A binder at this site had to cover a largely hydrophobic helical surface while accommodating the lysines and arginine around it. Nonpolar side chains gain from close burial, whereas charged ones need water or a polar partner. The target was a putative zinc ribbon domain-containing protein from Weissella muntiaci, and the binder was an antibody Fv.

Target sequence: MEKFCQSCAMPLNTKNLGSEQDGSASMMYCELCYQNGVFTNPEISFTEMLAVGKAGIDQSSSNFITKFMLKALYPASLKRTTRFKNAH

Starting Fv: VH: QVQLQESGPGLVKPSETLSLTCAVSGYSIDDVYYFGWIRQPPGKGLEWIGSIFLGGLITYNPSLKSRVTISVDTSKNQFSLKLSSVTAADTAVYYCAGVFVDDDDSFNWGQGTLVTVSS VL: QSVLTQPPSVSAAPGQKVTISCSGSSSNIDAEYVSWYQQLPGTAPKLLIYDISNRPSGIPDRFSGSKSGTSATLGITGLQTGDEADYYCGTIGDDGVIVFGGGTKLEIK

Structure prediction before any mutation:
Amino acid sequence: MEKFCQSCAMPLNTKNLGSEQDGSASMMYCELCYQNGVFTNPEISFTEMLAVGKAGIDQSSSNFITKFMLKALYPASLKRTTRFKNAH
Amino acid sequence: QVQLQESGPGLVKPSETLSLTCAVSGYSIDDVYYFGWIRQPPGKGLEWIGSIFLGGLITYNPSLKSRVTISVDTSKNQFSLKLSSVTAADTAVYYCAGVFVDDDDSFNWGQGTLVTVSS
Amino acid sequence: QSVLTQPPSVSAAPGQKVTISCSGSSSNIDAEYVSWYQQLPGTAPKLLIYDISNRPSGIPDRFSGSKSGTSATLGITGLQTGDEADYYCGTIGDDGVIVFGGGTKLEIK
Repeated sequence: MEKFCQSCAMPLNTKNLGSEQDGSASMMYCELCYQNGVFTNPEISFTEMLAVGKAGIDQSSSNFITKFMLKALYPASLKRTTRFKNAH
Repeated sequence: QVQLQESGPGLVKPSETLSLTCAVSGYSIDDVYYFGWIRQPPGKGLEWIGSIFLGGLITYNPSLKSRVTISVDTSKNQFSLKLSSVTAADTAVYYCAGVFVDDDDSFNWGQGTLVTVSS
Repeated sequence: QSVLTQPPSVSAAPGQKVTISCSGSSSNIDAEYVSWYQQLPGTAPKLLIYDISNRPSGIPDRFSGSKSGTSATLGITGLQTGDEADYYCGTIGDDGVIVFGGGTKLEIK
């Protein structure tokens, strides 16, 4: 199992895994990005995902300095995911 | 509450490897969002060396990346820095710094340790 | 680093105000998150301003930050002798690379 969603770079755990077509848990993607063997957002660009991810960080319960660090480093994290590492 | 403490040899010979550890007390390094190494030559400015983000994303300063390795030892609750093939230009105060999960923490810095590279 | 330029020093009398500039490019200042650090003599740096204009808990509101185009600015009002320190700007790039400015020494005369 990957430590981070290979679509949106969010941390993975046993409670937020996506699903394959046969109903089994994804080893790579979170439930927000990947359901029933397909991406829920198949046309999303890197720039769009970047905005979505930063907005999610802003809505999180983390303190302000943690949110700053997460948002500032999120582009580097997203560039290294399987989904976006070749999108330049 | 959380404390960072750098340690290692204060004197390193040219061409050898500078090796430092940063001990973390008060928190588990499994709960670290960000951990970094920064250095400051005497009388000069700050230079970022490299960092670990979210326990897996390692990034190095491009000017140093051929000589630097940052690693973690979870069993000792420590971060490590190795800088190979040192010269006098690597003489600096070395700081570790971090951001931890369960605290209202600001960006936490260690007190720094001077490493002198000399024959 | 050579990418972020700060004046080497600024000076002012107690009670006055100063600004410290951090000049860069569209690829770092304009597009990136900017932070400021204070380093008192003989101590480690501490975070003073993050995300351009936000103060950590415990930093008084006489410290302020702003950004316009390729330049960021730290403002300090009501100067006190304890403000005598080195001040650094810093950015985090979209590749995760961190760059600091060369630092500005604030002298209180």

Nothing was measured experimentally; all structures and binding effects were computational predictions. Numbering is sequential along each chain. Antibody residues are labelled heavy or light, and all others belong to the target. Each variant was made from, and compared with, the best design so far, called the template.

In the starting template, light Y50 lay against target F64, I65 and F68, light I92 against M69, A72 and L73, and heavy F53 against L70 and L73. Around them, light Y33, light D94 and heavy T59 made polar contacts with target K54, K79 and R80, respectively.

The variant with heavy F53Q, heavy T59S and heavy D104E was set against the template, and its predicted binding was inferior. Heavy Q53 kept L73 and hydrogen-bonded to S77, but lost L70. Heavy S59 still bonded to R80 and heavy E104 still grazed N63, so losing the ring's nonpolar surface seemed the likeliest cost.

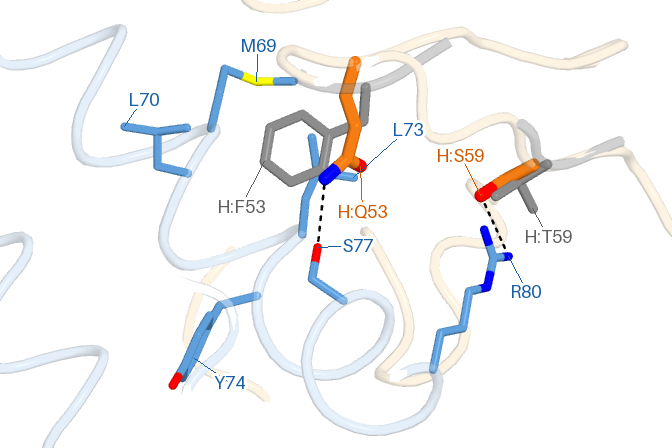
Heavy F53Q and heavy T59S near L70, L73, S77 and R80, with old side chains gray, new ones orange and target residues blue. These views use one predicted model apiece and draw its polar contacts as dashes; the discussion ignores those that don't recur across predictions.

Predicted affinity following heavy Y33F, light S35G and light I92R turned out far lower. No reliable complex emerged, leaving only the old contacts as clues. Arginine probably fitted poorly where isoleucine had covered M69, A72 and L73, since burying an unpaired charge is costly.

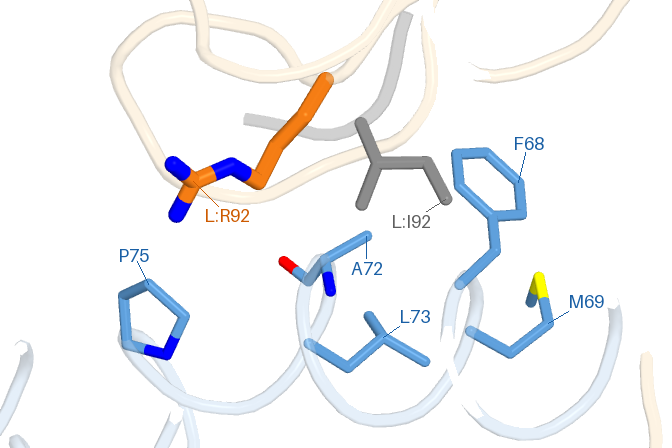
Light I92R, laid onto the template's pose, near target M69, A72 and L73.

For light S35R, light Y50F and light P56H, the computed verdict was strongly unfavorable. The antibody could not be placed with confidence. Light Y50 and light P56 had both covered I65, while light S35 had no steady contact. Disturbed packing or the bulky new arginine might each have been responsible.

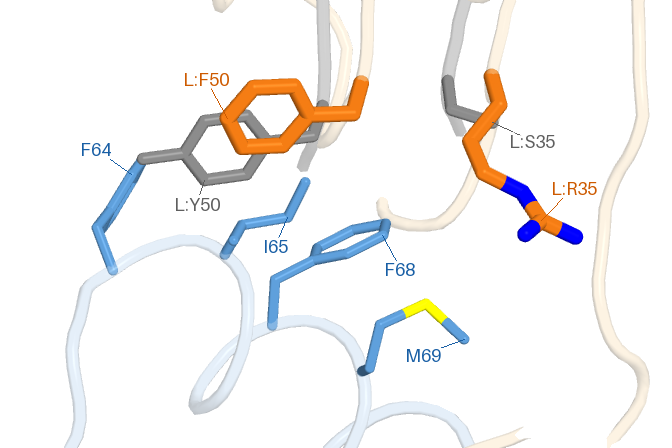
Light Y50F and light S35R near target F64, I65, F68 and M69.

As far as modelled binding went, heavy D103E, light Y50V and light G96V were detrimental. Heavy E103 kept its backbone bond to N63, and light V96 only skimmed the target. Light V50 still reached F64, I65 and F68, though with less surface to offer. Elsewhere, heavy-chain contacts with F4, L73 and S77 were lost, and light D51 gained a salt bridge to K71 but approached the like-charged D58, suggesting a poorer overall fit.

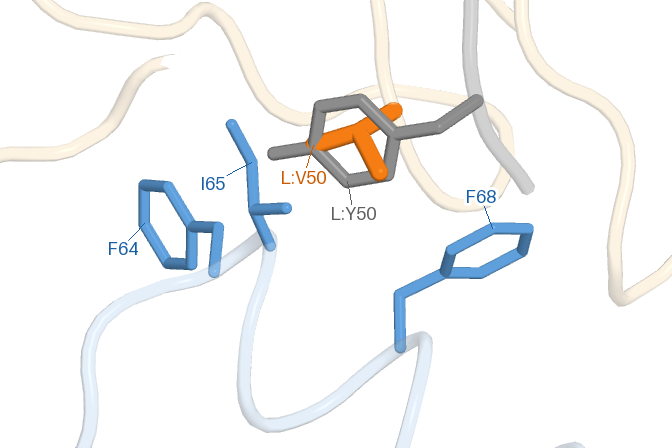
Light Y50V near target F64, I65 and F68.

Heavy V99L, light Y50N and light D51K appeared severely detrimental to predicted binding. No dependable pose was found. Both light-chain positions had rested against F68, so a small amide and a reversed charge plausibly disrupted that patch.

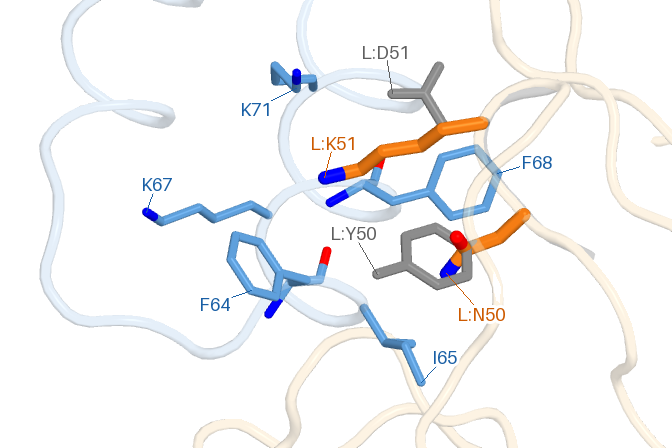
Light D51K and light Y50N, laid onto the template's pose, near target F64, I65, F68 and K71.

Set against the template, the heavy Y33I, heavy D105Q and light Y33W variant was indistinguishable in predicted binding. Heavy I33 kept T66 but lost L70, and heavy Q105 remained marginal. Light W33 preserved packing with F68, K71 and A72 without the K54 hydrogen bond, and light D94 lost its salt bridge. New contact between heavy V99 and M69 may have compensated.

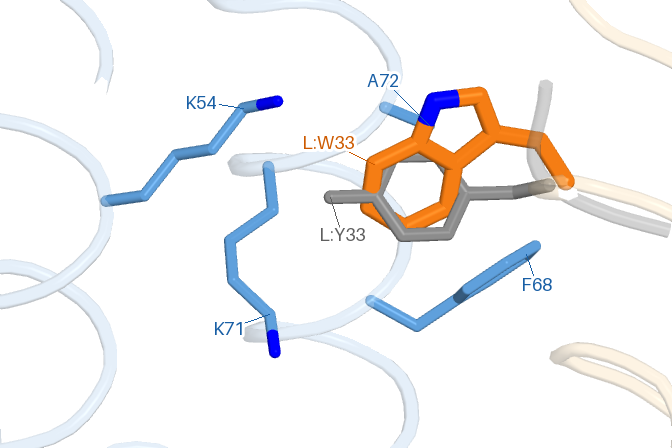
Light Y33W near target K54, F68, K71 and A72.

Computed affinity following heavy F107P, light Y50R and light G96N turned out much lower. The binding geometry was left uncertain. Heavy F107 and light G96 had only brushed the target, which cast suspicion on arginine facing F64, I65 and F68, although proline could also have distorted the heavy-chain loop.

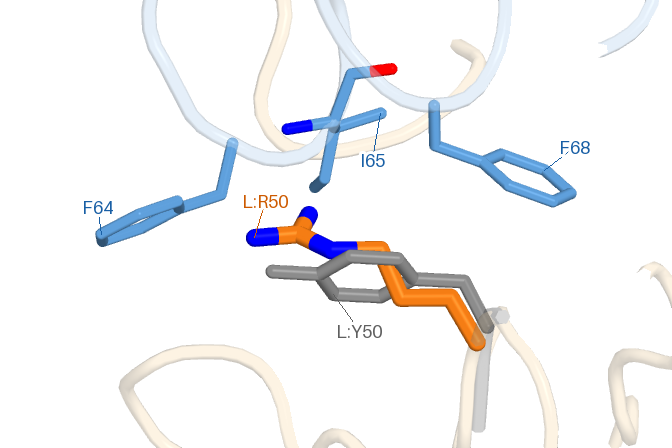
Light Y50R, laid onto the template's pose, near target F64, I65 and F68.

For heavy F53I, light I92W and light D94Q, the predicted verdict was strongly unfavorable. Without a trustworthy structure, the cause stayed open. Tryptophan may have crowded M69, A72 and L73, while glutamine removed the charge that had paired with K79, and isoleucine replaced the ring beside L70.

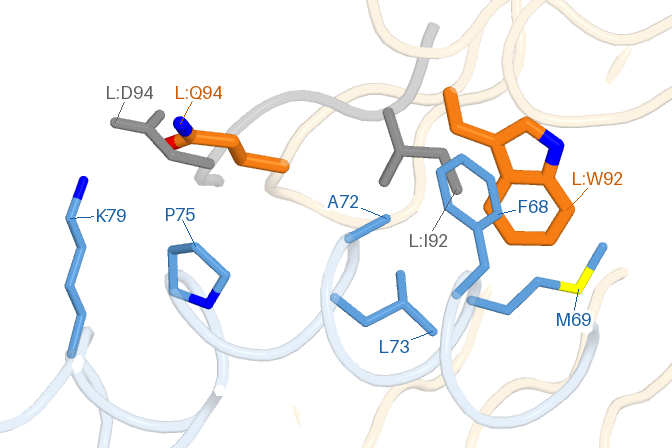
Light I92W and light D94Q near target M69, A72, L73, P75 and K79.

In terms of predicted binding, heavy Y33A, heavy F100W and heavy V101I were beneficial, and this variant became the template. Heavy A33 kept L70 but released T66, which now hydrogen-bonded to the backbone of heavy W100 and grazed heavy I101. Heavy V99 gained M69, and heavy D105 engaged N63 and the F64 backbone, although light I92 lost L73. Removing the tyrosine may have let the third heavy-chain binding loop settle closer, but no single replacement could be credited.

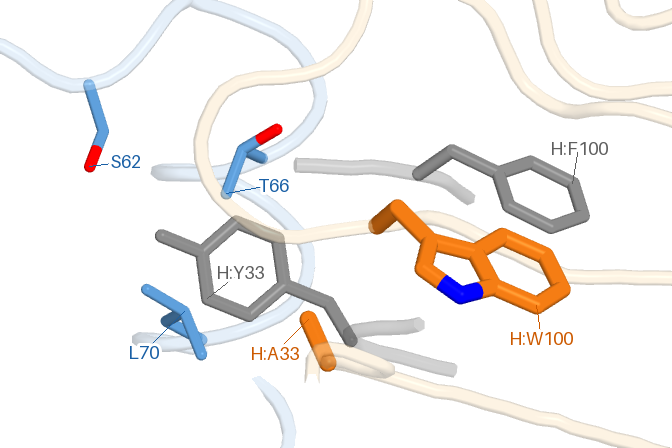
Heavy Y33A and heavy F100W near target S62, T66 and L70.

Against this new template, the heavy F53Y, heavy L54Q and heavy V99A variant showed inferior predicted binding. Heavy Y53 added a hydrogen bond to the L70 backbone, but heavy Q54 exchanged F4 for P11, and heavy A99 gave up valine's packing with I65, T66 and M69. The lost hydrophobic contact probably outweighed the new bond.

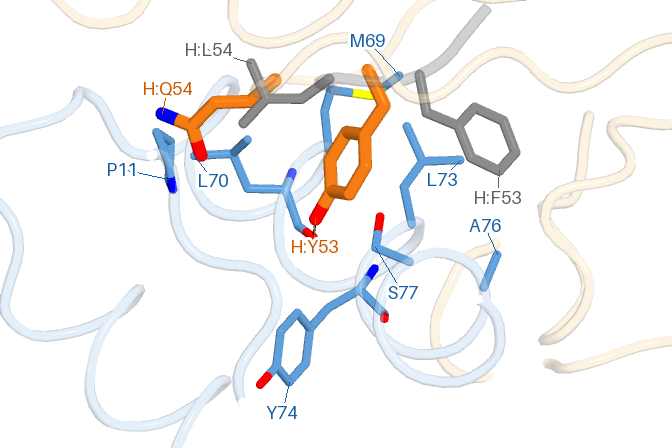
Heavy F53Y and heavy L54Q near target P11, L70, L73 and S77.

Modelled affinity following heavy A33V, heavy T59I and light P56A turned out essentially unchanged. Heavy V33 shifted from L70 to T66, heavy I59 lost the R80 bond, light A56 left I65, and heavy W100 lost its T66 bond. Added packing by heavy F53 and light I92 may have balanced these losses.

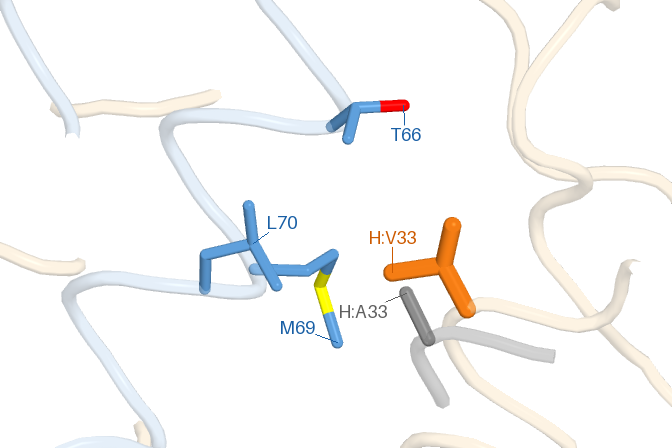
Heavy A33V near target T66, M69 and L70.

For heavy T59Y, heavy I101S and light Y33E, the computed verdict was neutral. Light E33 kept only F68, surrendering K54, K71 and A72. Heavy Y59 lay against A76 and R80 and bonded to S77, while heavy S101 met T66 and made a backbone bond to N63. Gains on one chain seemed to offset losses on the other.

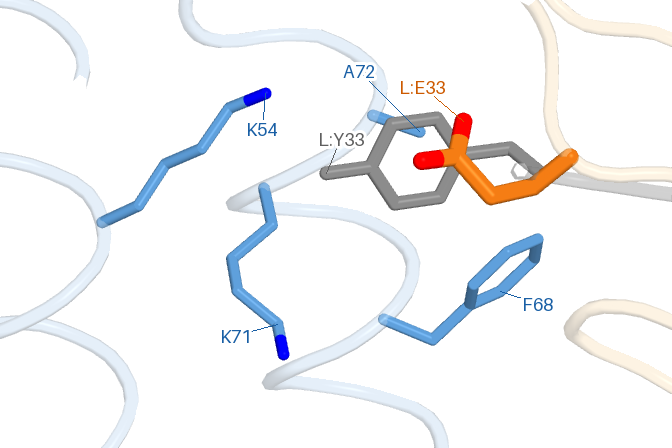
Light Y33E near target K54, F68, K71 and A72.

As far as predicted binding went, heavy W100V, heavy D105Y and light Y33F were detrimental. Heavy V100 lost the T66 backbone bond, and light F33, lacking a hydroxyl, lost K54. Heavy Y105 abandoned the target, including aspartate's bonds to the F64 and I65 backbone. A carboxylate suits the exposed amides at the start of a helix, so this loss plausibly mattered, whereas the K54 bond had also vanished in neutral variants.

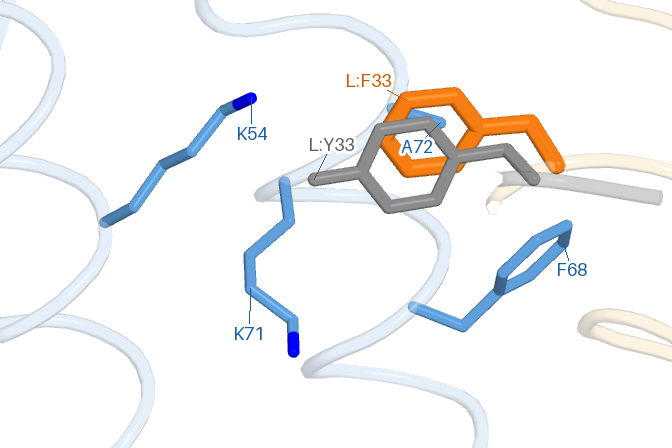
Light Y33F near target K54, F68, K71 and A72.

Heavy F53L, heavy G55Y and heavy I58W appeared inconsequential for predicted binding. Heavy L53 retained nonpolar contact with L73, and heavy Y55 reached P11 while heavy L54 lost F4. Heavy W58 preserved the bond to R80, which came from its backbone and needed no particular side chain.

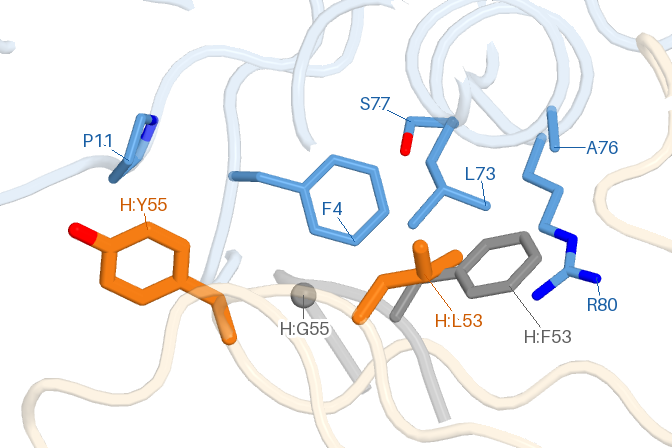
Heavy F53L and heavy G55Y near target F4, P11, L73 and A76.

The variant with heavy G56A, heavy T59I and light I29V was superior in predicted binding and became the template. The new methyl of heavy A56 met F4, and heavy I59 lay against R80 instead of hydrogen-bonding to it. Light V29 had no steady contact, while heavy F53 regained L70 and light I92 regained L73. Heavy T59I had already occurred in a neutral variant, making the F4 contact an appealing explanation, though it was never isolated.

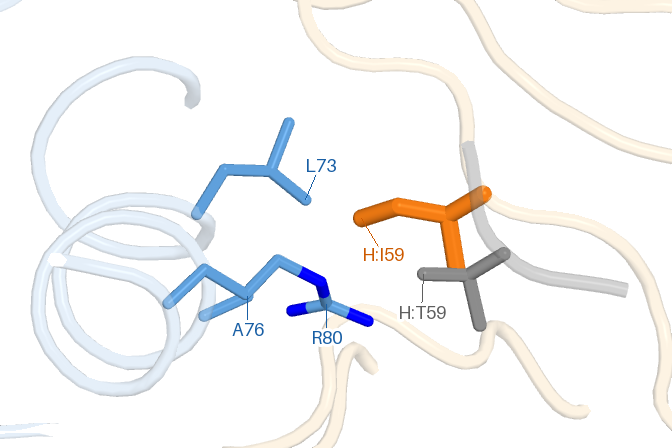
Heavy T59I near target L73, A76 and R80.

Expected affinity following heavy A33L, heavy D103E and light I98T turned out about the same. Heavy L33 covered T66, M69 and L70, but heavy L54 lost L70 and heavy V99 lost T66 and M69, suggesting that leucine merely took over its neighbours' contacts. Heavy E103 lost its N63 bond as heavy D102 gained bonds to N63 and T66. Light T98 stayed off the interface.

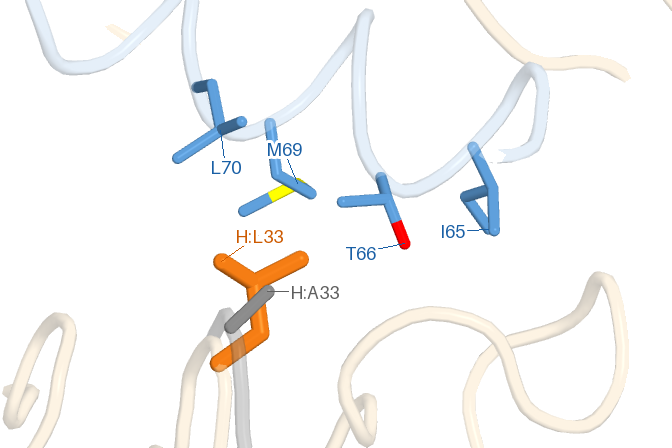
Heavy A33L near target I65, T66, M69 and L70.

For heavy A33L, light N54K and light I98T, the predicted verdict was also neutral. Leucine again covered T66, M69 and L70 while heavy L54 and heavy V99 lost contacts. Light K54 newly reached target F64, without evident net benefit, and the template was retained.

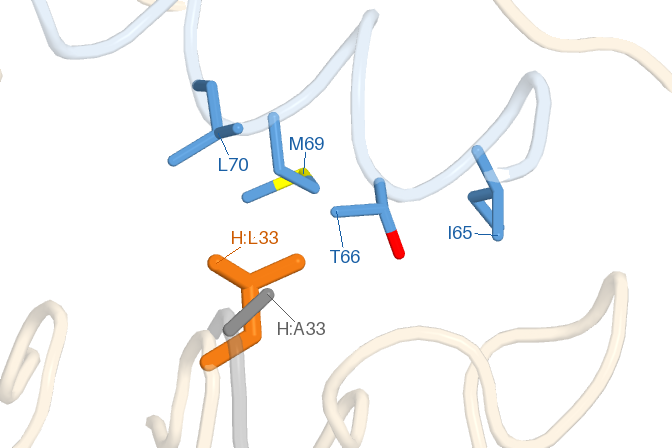
Heavy A33L beside target I65, T66, M69 and L70.

The best design, predicted to bind better than the start, carried heavy Y33A, heavy G56A, heavy T59I, heavy F100W, heavy V101I and light I29V. Its interface was modelled with confidence.

Final Fv: VH: QVQLQESGPGLVKPSETLSLTCAVSGYSIDDVAYFGWIRQPPGKGLEWIGSIFLGALIIYNPSLKSRVTISVDTSKNQFSLKLSSVTAADTAVYYCAGVWIDDDDSFNWGQGTLVTVSS VL: QSVLTQPPSVSAAPGQKVTISCSGSSSNVDAEYVSWYQQLPGTAPKLLIYDISNRPSGIPDRFSGSKSGTSATLGITGLQTGDEADYYCGTIGDDGVIVFGGGTKLEIK

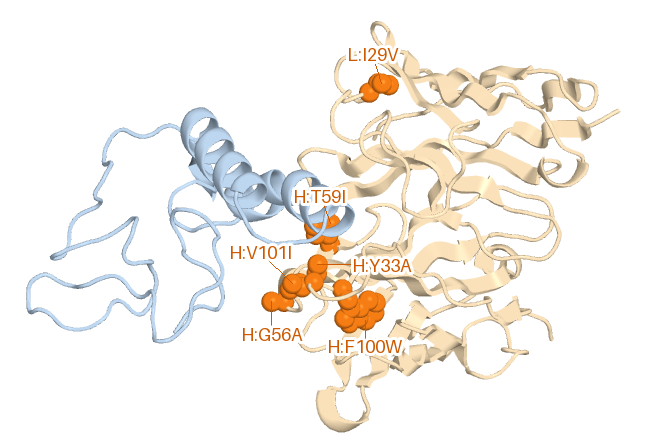
The final complex, with the target pale blue, the antibody pale orange and side chains differing from the start as orange spheres.

The predictions favored fitted, nonpolar coverage of the target's helical face: tyrosine at light 50 over F64, I65 and F68, isoleucine at light 92 over M69, A72 and L73, and valine at heavy 99 over I65, T66 and M69. Heavy Y34, heavy F53 and heavy L54 continued that surface, with a small alanine at heavy 56 reaching F4. They also favored aspartate at heavy 105 against the target backbone, alongside backbone bonds from heavy W100 and heavy D103. Heavy 33, heavy 59 and light 33 tolerated varied side chains, though enlarging heavy A33 brought no net gain.

Because replacements always came in groups, the cautions remained inferences. The predictions argued against replacing light Y50, adding charge or bulk at light 92, making heavy 53 more polar, shrinking heavy V99, or removing the heavy D105 carboxylate once it had engaged the target backbone.